Q: What are the two sequences?

A: The target is a PAS domain-containing protein from Thalassobaculum sp.: MLDSERWRISIRPLHDGVPAFPGFESIVDLWNRKRGGRLLPSRRDFELWDLGHWAGHVNFSIRTDRGPRFSLYGSENARLFGKDLTGQFLCDHIVDDYRSEIVSFFEELSRQIAVGHISGQSVMLDRQWLSVETLVLPLGDDHLIANRFMHVINAAIGPWMGTPRGWLADPH

The starting design is a 74-residue minibinder: MDDDPEVHSIEFPLEDLARAGLLTPDGELPSEVLGYFERASRGKLVSRYADEEDARNLLRLKERIAELAEEAER

Predicted structure:
């Protein structure tokens, strides 16, 4: 069982509506506009210049049975986590104790067709001192099956203080 | 080695940004380019990608910058 003081996970199925997460309003709005009337936007619906100030803070990935594999990694995220992870599996860079939960998290996003949110202390190797908030938005090449993800990273300055960010960090 | 055969690079000259008027007065890169391109030696910008859709995105950005550079010369 993961230590709830370190981080919080939220999974919000789209059939319940497009969720709101404080601080991510513009990227959620962009994603929602790009999908239009379809269940999911595709990877092709996004141009890099659409991202605005989120450029470099968004990674793109492809779903695999080993969790997401990054296909394009943002340069600000590379600076934050110490390496450009393009071509690599996210879960190879997660502290061992949390890998199965992270795999399960992404599997649930695909199974439910959901937006995911993780906040708290980073579980990335050699970067556990960061306070990080990650929003995961599903993409579908066919607009139906979630086969890709956008990973939107919002890192707070300073070490994790033990309190999750935002009112959605604990959706009980 | 870092060289995964599925990971590729795309490059373009930093000069195209200068010609397009996209550099800041300090010679810094615009955020859209900084987000996915890094400075390489000899005035080149480089990005890495591992899928054809991302290659398409990066190529479209490169083409847009080149168009702006040509427009600025008129």
């Amino acid at each position: 069982m993961l230590d709830s003081e370190r981080w919080r996970i939220s999974i919000r199925p789209l059939h319940d509506g497009v969720p709101a997460f404080p601080g991510f309003e513009s990227i959620v709005d962009l994603w929602n506009r790009k999908r239009g009337g379809r269940l999911l936007p595709s990877r092709r619906d996004f141009e890099l210049w659409d991202l605005g100030h989120w450029a470099g803070h968004v990674n793109f990935s492809i779903r695999t049975d080993r969790g997401p594999r990054f296909s394009l990694y943002g340069s600000e995220n590379a600076r934050l986590f110490g390496k450009d992870l393009t071509g690599q599996f996210l879960c190879d860079h997660i502290v061992d104790d949390y890998r199965s939960e992270i795999v399960s998290f992404f599997e649930e996003l695909s199974r439910q067709i959901a937006v995911g949110h993780i906040s708290g202390q980073s579980v990335m190797l050699d970067r556990q001192w960061l306070s990080v908030e990650t929003l995961v938005l599903p993409l579908g090449d066919d607009h139906l099956i979630a086969n890709r993800f956008m990973h939107v990273i919002n890192a707070a300055i300073g070490p994790w203080m033990g309190t999750p960010r935002g009112w959605l960090a604990d959706p009980h | 080695m870092d060289d995964d055969p599925e990971v590729h690079s795309i490059e373009f000259p930093l000069e195209d940004l200068a010609r397009a008027g996209l550099l800041t007065p300090d010679g810094e890169l615009p955020s859209e380019v900084l987000g996915y391109f890094e400075r390489a030696s000899r005035g080149k910008l480089v990005s890495r990608y591992a899928d054809e859709e991302d290659a398409r995105n990066l190529l479209r950005l490169k083409e847009r910058i080149a168009e702006l550079a040509e427009e600025a010369e008129r």

Q: Where is the site?

A: It spans the target's helical Arg43, Arg44, Leu48 and Trp49, a strand running from Arg69 to Tyr73, nearby Arg148, and loop residues including Thr86 and Gly87. Every structure and outcome here comes from computation, with nothing measured in an experiment.

Q: The first step is D51V/D54K. Binder Asp51 and Asp54 form salt bridges with target Arg148 and Arg43, respectively. What happens?

A: Predicted affinity falls sharply, and no reliable pose emerges. Removing both acids and putting a lysine beside an arginine probably spoils the charge match, so the starting design remains the baseline.

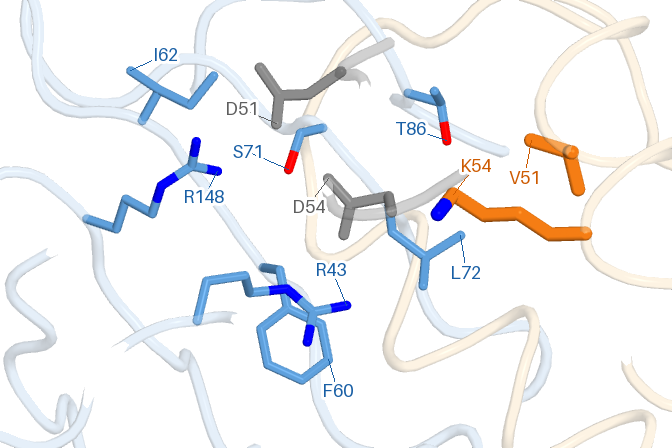
D51V/D54K is overlaid on the earlier pose near target Arg43 and Arg148, with old side chains gray, new ones orange and target residues blue. Throughout, dashed lines are the polar contacts of just the one model drawn; the text follows the consensus of the predictions, so the two can differ.

Q: What about P5A/V33E? Neither binder Pro5 nor Val33 has a lasting target contact.

A: The variant is predicted to bind better and becomes the baseline. Ala5 rests against target Arg69 and Gly87, forming a backbone hydrogen bond with the latter, while Glu33 grazes target Ala55. Unlike proline, alanine has a backbone NH to donate, which may outweigh the salt bridges lost to Arg69, though neither edit appears alone.

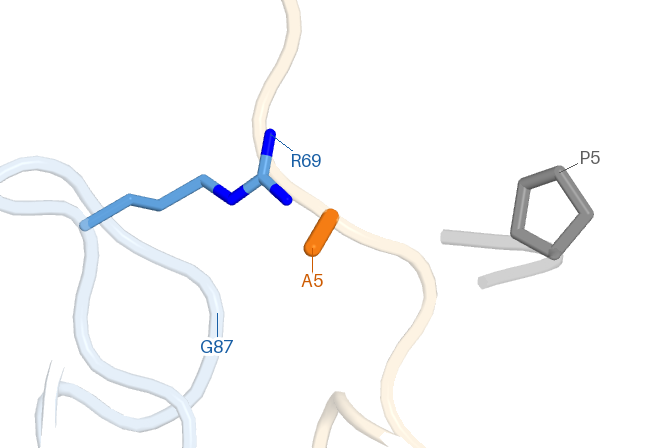
P5A is shown by target Arg69 and Gly87, with the old binder overlaid on the new pose.

Q: Next is D3F/E53K/R64K. Binder Asp3 brushes target Arg69 and Phe89, Glu53 pairs with target Arg44, and Arg64 lies against target Trp49.

A: Predicted affinity is lower, so the baseline stays. Phe3 finds no stable partner, and Lys64 still meets Trp49. Lys53 loses the salt bridge and sits near target Arg148, making repulsion a likely contributor.

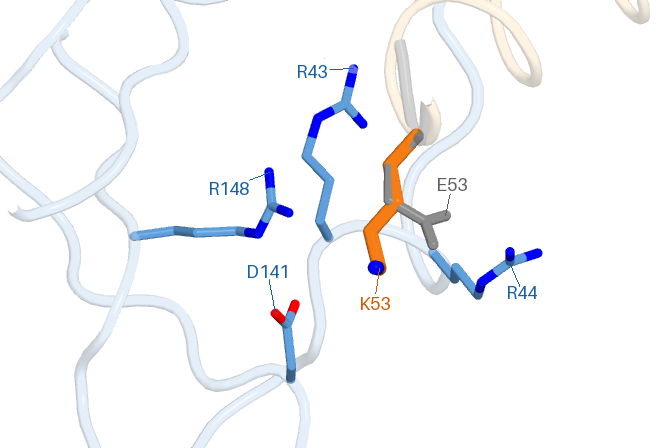
E53K is shown with target Arg43, Arg44 and Arg148.

Q: And D2L/G35S/A50F? Binder Asp2, Gly35 and Ala50 make backbone hydrogen bonds to target Arg66, Ser75 and Ser71, respectively.

A: This is predicted to bind much worse, with no trustworthy pose, and is dropped. Larger side chains at 35 and 50 may crowd places where the backbones meet, but the edits cannot be separated.

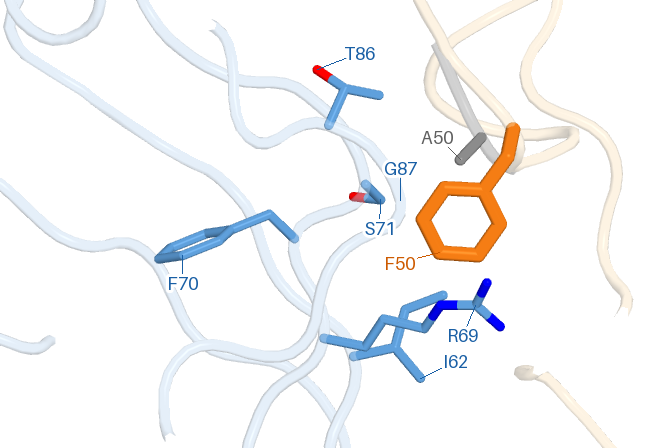
A50F is shown near target Ile62, Arg69 and Ser71.

Q: How does R60D/L61G fare? Binder Arg60 forms a salt bridge with target Glu47, and both it and Leu61 lean on target Trp49.

A: Predicted affinity falls, and the edits are discarded. Asp60 has no consistent contact, and Gly61 only skims target Leu48. An acid is probably a poor neighbor for Glu47, while glycine gives up nonpolar surface and may loosen the helix.

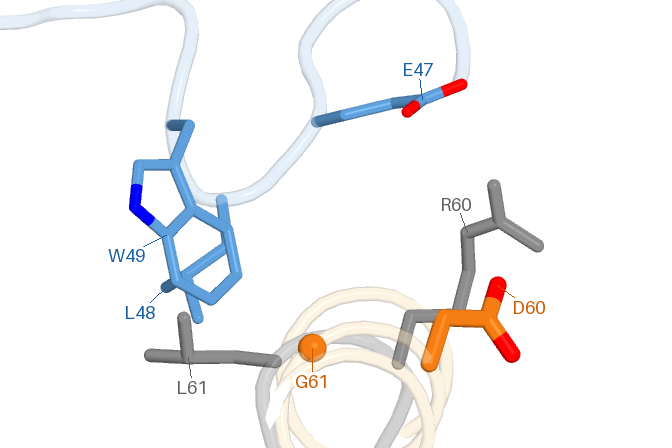
R60D/L61G is shown with target Glu47, Leu48 and Trp49.

Q: Now D2Y/Y36V/D54E. Binder Asp2 bonds to target Arg66, and Asp54 to target Arg43 and Ser71. Binder Tyr36 sits among target Leu48, Leu51, Ala55, Leu72 and Tyr73, hydrogen bonding to Val58's backbone.

A: Predicted affinity is far lower, leaving the baseline in place. Tyr2 lies against target Arg66 and Phe89, and Glu54 keeps the aspartate's partners. Val36 reaches only Leu48 and Leu72 and loses the hydrogen bond, so an underfilled pocket is a plausible cause.

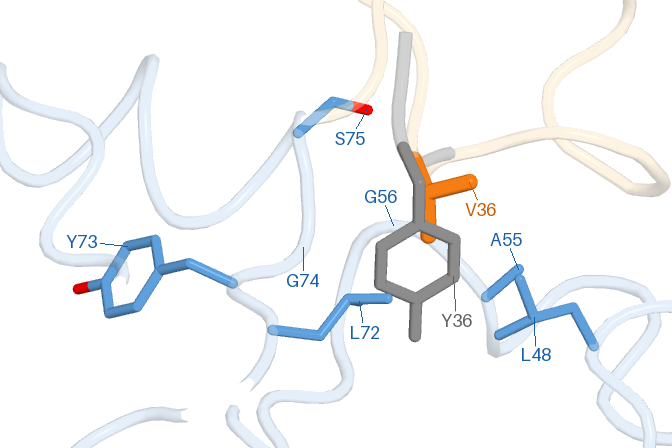
Y36V is shown among target Leu48, Ala55, Leu72 and Tyr73.

Q: What of Y49L/R64I? Binder Tyr49 lightly contacts target Ser71, Leu72 and Thr86, and Arg64 rests on target Trp49.

A: The design is predicted to bind far worse and is set aside, with no dependable pose. Those modest contacts hardly explain so large a loss. Tyr49 might support the binder's own fold.

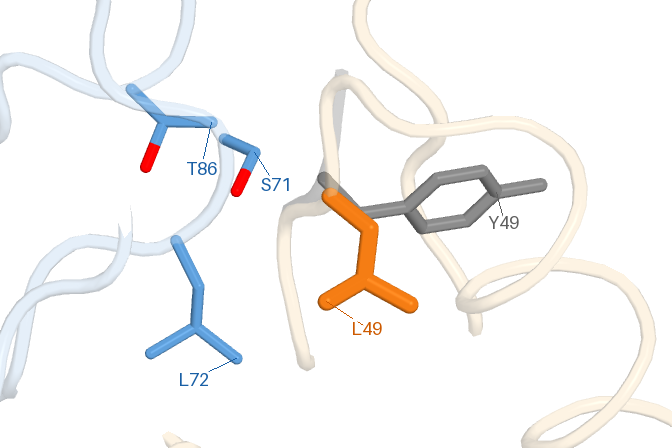
Y49L is shown near target Ser71, Leu72 and Thr86.

Q: The next step is D4M/R56Y/R60N. Binder Asp4 touches target Gln88 near acidic Asp92, Arg56 is close to target Arg44, and Arg60 pairs with target Glu47.

A: Predicted affinity is lower, so the baseline holds. Met4 makes a backbone hydrogen bond to target Arg69, Tyr56 lies against Arg44, and Asn60 hydrogen bonds to Glu47. Relieving like charges apparently does not offset losing the salt bridge and binder Ala5's bond to target Gly87.

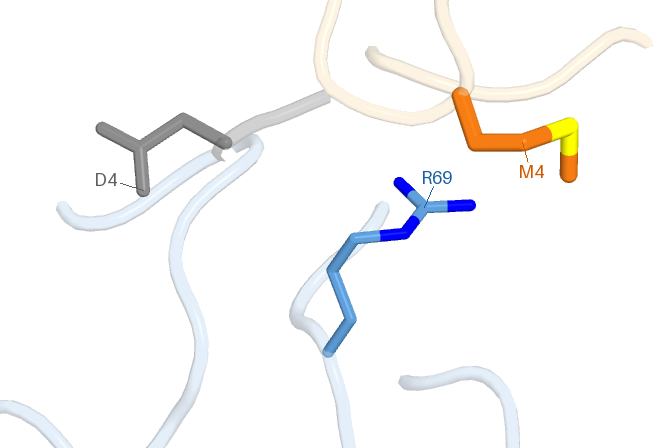
D4M is shown beside target Arg69, with the old binder overlaid on the new pose.

Q: And F37V/E38T/N57A? Binder Phe37 grazes target Ser75, and Glu38 is near target Asp84. Binder Asn57 hydrogen bonds to target Arg43, Glu47 and Phe46's backbone, and touches Leu48.

A: Predicted affinity rises, making this the new baseline. Val37 has no regular contact, Thr38 brushes Ser75, and Ala57 keeps only Leu48. Removing an acid near Asp84 and placing helix-friendly alanine against a leucine may together outweigh the lost hydrogen bonds.

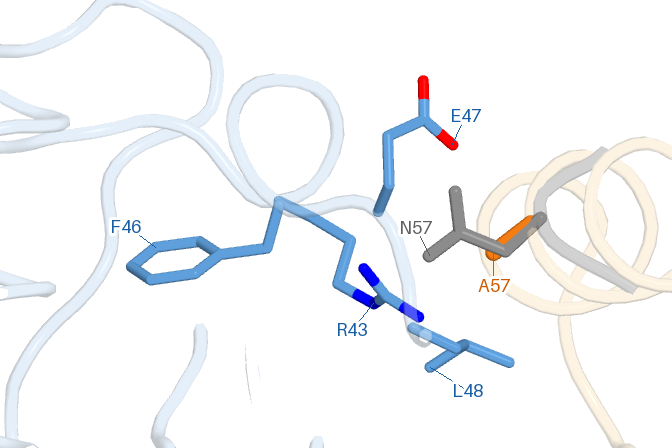
N57A is shown with target Arg43, Phe46, Glu47 and Leu48.

Q: What comes of E32P/Y36H/R56E? Binder Glu32 lies against target Glu76, Tyr36 occupies its pocket, and Arg56 touches target Arg44.

A: Predicted affinity is about the same, and the edits are not kept. Pro32 skims target Ala55, His36 hydrogen bonds to the backbones of target Ala55 and Val58, and Glu56 forms a salt bridge with Arg44. Reduced packing in the pocket may cancel the polar gains.

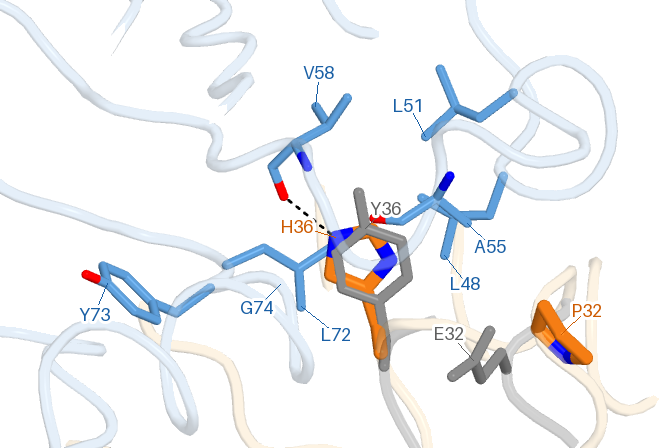
Y36H/E32P is shown with target Ala55, Val58, Leu72 and Tyr73.

Q: What about Y36H/R56E/L59E? Binder Tyr36 and Arg56 start as before, and Leu59 has no persistent target contact.

A: There is little change in predicted affinity, so the baseline stands. His36 and Glu56 form the same bonds as in the previous step, and Glu59 stays uninvolved. In both steps binder Glu53 loses packing against target Arg44, which may offset the new salt bridge.

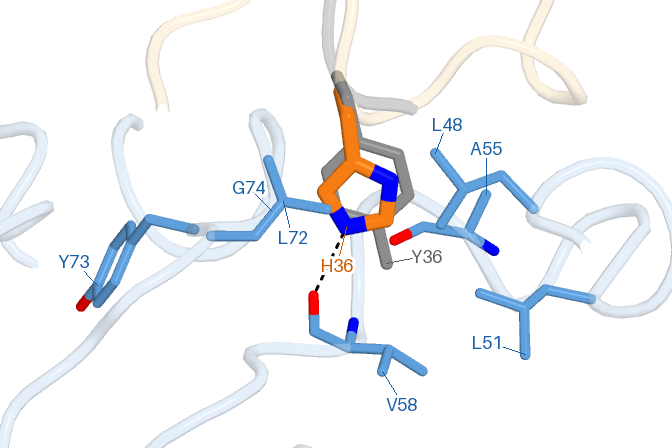
Y36H is shown with target Leu48, Ala55, Val58 and Leu72.

Q: Next is V7P/Y36R/R39D. Binder Val7 rests on target Thr86, Tyr36 fills the pocket, and Arg39 has no stable partner on the target.

A: Predicted affinity falls steeply, and the variant is dropped. Pro7 still meets Thr86, and Asp39 finds no partner. Arg36 loses the pocket contacts, making just a backbone hydrogen bond to target Ser75. That largely nonpolar hollow probably suits a ring better than a long, charged chain.

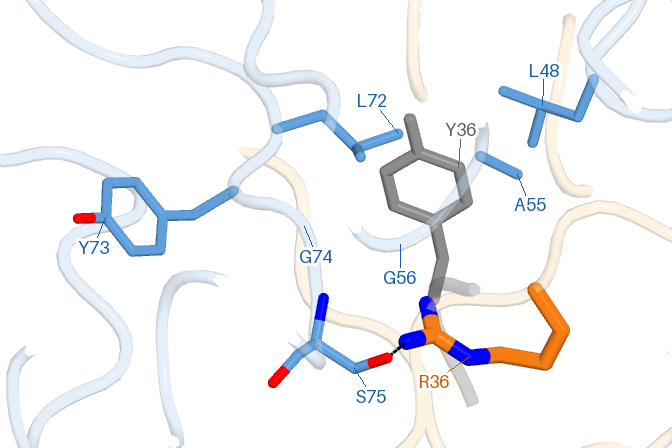
Y36R is shown near target Leu48, Ala55, Leu72 and Ser75.

Q: And P30L/E32P? Binder Pro30 makes no lasting target contact, and Glu32 sits against target Glu76.

A: The variant is predicted to bind about as well as the baseline, which stays. Leu30 remains uninvolved, and Pro32 settles against target His53. Separating the acids may be balanced by the loss of binder Gly35's backbone bond to target Gly56.

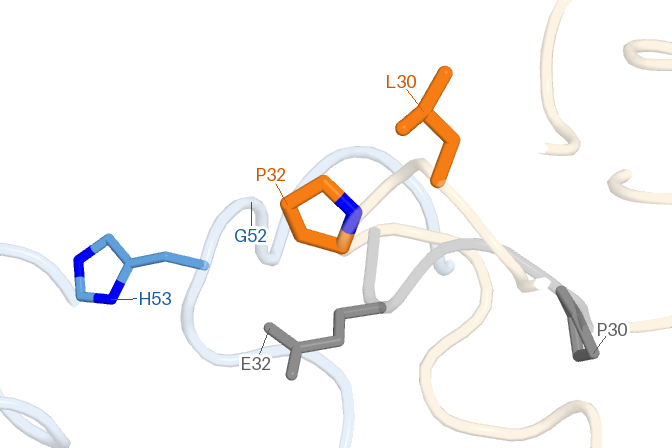
E32P/P30L is shown near target Gly52 and His53, with the old binder overlaid on the new pose.

Q: How about D2E/D4S/L58A? Binder Asp2 contacts target Arg66 and Phe89, Asp4 touches target Gln88, and Leu58 lies against target Leu48 and Leu72.

A: It is predicted to bind much worse and is discarded. Glu2 loses its contacts, Ser4 only brushes the area around Gln88, and Ala58 scarcely reaches Leu48. Both a looser N-terminus and lost leucine packing could contribute.

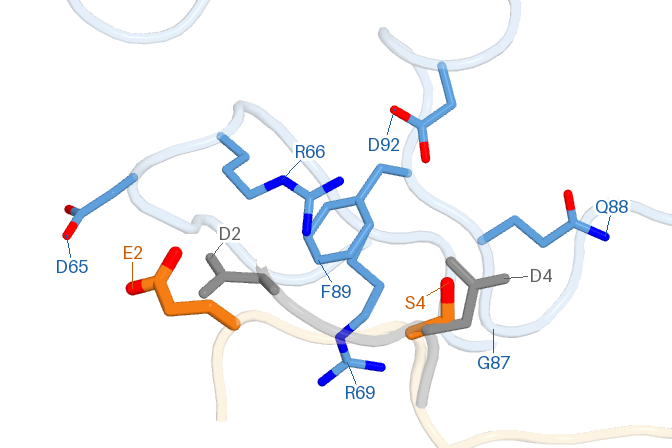
D4S/D2E is shown near target Arg66, Gln88, Phe89 and Asp92.

Q: What happens with E32P/Y36H/S47A? Binder Glu32 is against target Glu76, Tyr36 is in the pocket, and Ser47 has no consistent target contact.

A: Predicted affinity is higher, and this becomes the baseline. Pro32 meets target His53, while His36 bonds to the backbones of target Ala55 and Val58 and touches Leu72. Ala47 remains out of contact. E32P/Y36H gave no gain alongside R56E, so S47A may help indirectly, or retaining Arg56 may matter. The contacts do not settle it.

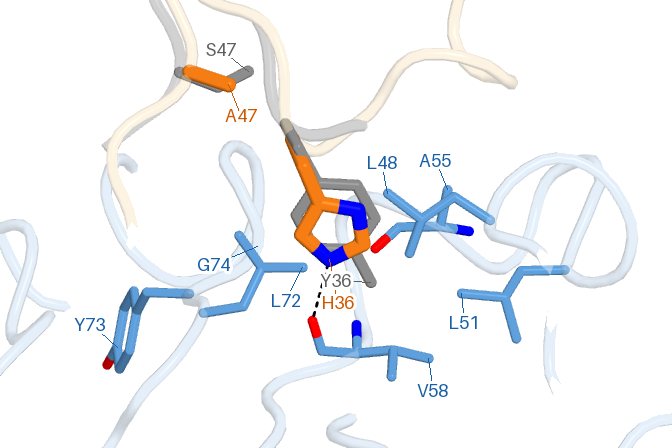
Y36H/S47A is shown with target Ala55, Val58 and Leu72.

Q: Which design is best overall?

A: That one, carrying P5A/E32P/V33E/Y36H/F37V/E38T/S47A/N57A. It has a confidently modelled interface and is predicted to bind far better than the start: MDDDAEVHSIEFPLEDLARAGLLTPDGELPSPELGHVTRASRGKLVARYADEEDARALLRLKERIAELAEEAER

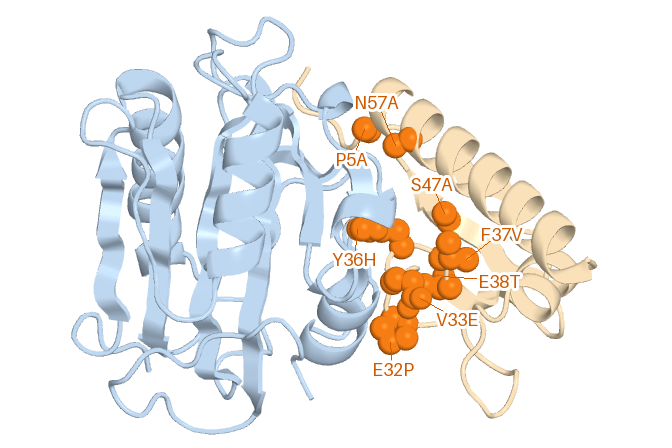
The final complex shows the target in pale blue and the binder in pale orange, with side chains that differ from the start as orange spheres.

Q: What does this target want from a binder?

A: The predictions favor acids at binder positions 51, 53 and 54, facing target Arg148, Arg44 and Arg43, and arginine at 60 opposite target Glu47. They favor leucines at 58 and 61 near target Leu48, with alanine accommodated at 57. Binder position 36 suits tyrosine or histidine, rings that can hydrogen bond to the target's backbone. Small residues at 5, 35 and 50 appear to let the backbones pair.

The predictions argue against lysine facing the arginine cluster, valine or arginine at binder 36, and trimming those leucines. They also suggest caution with binder Asp2, Asp4 and Tyr49. Since every step combines edits, each of these preferences is an inference.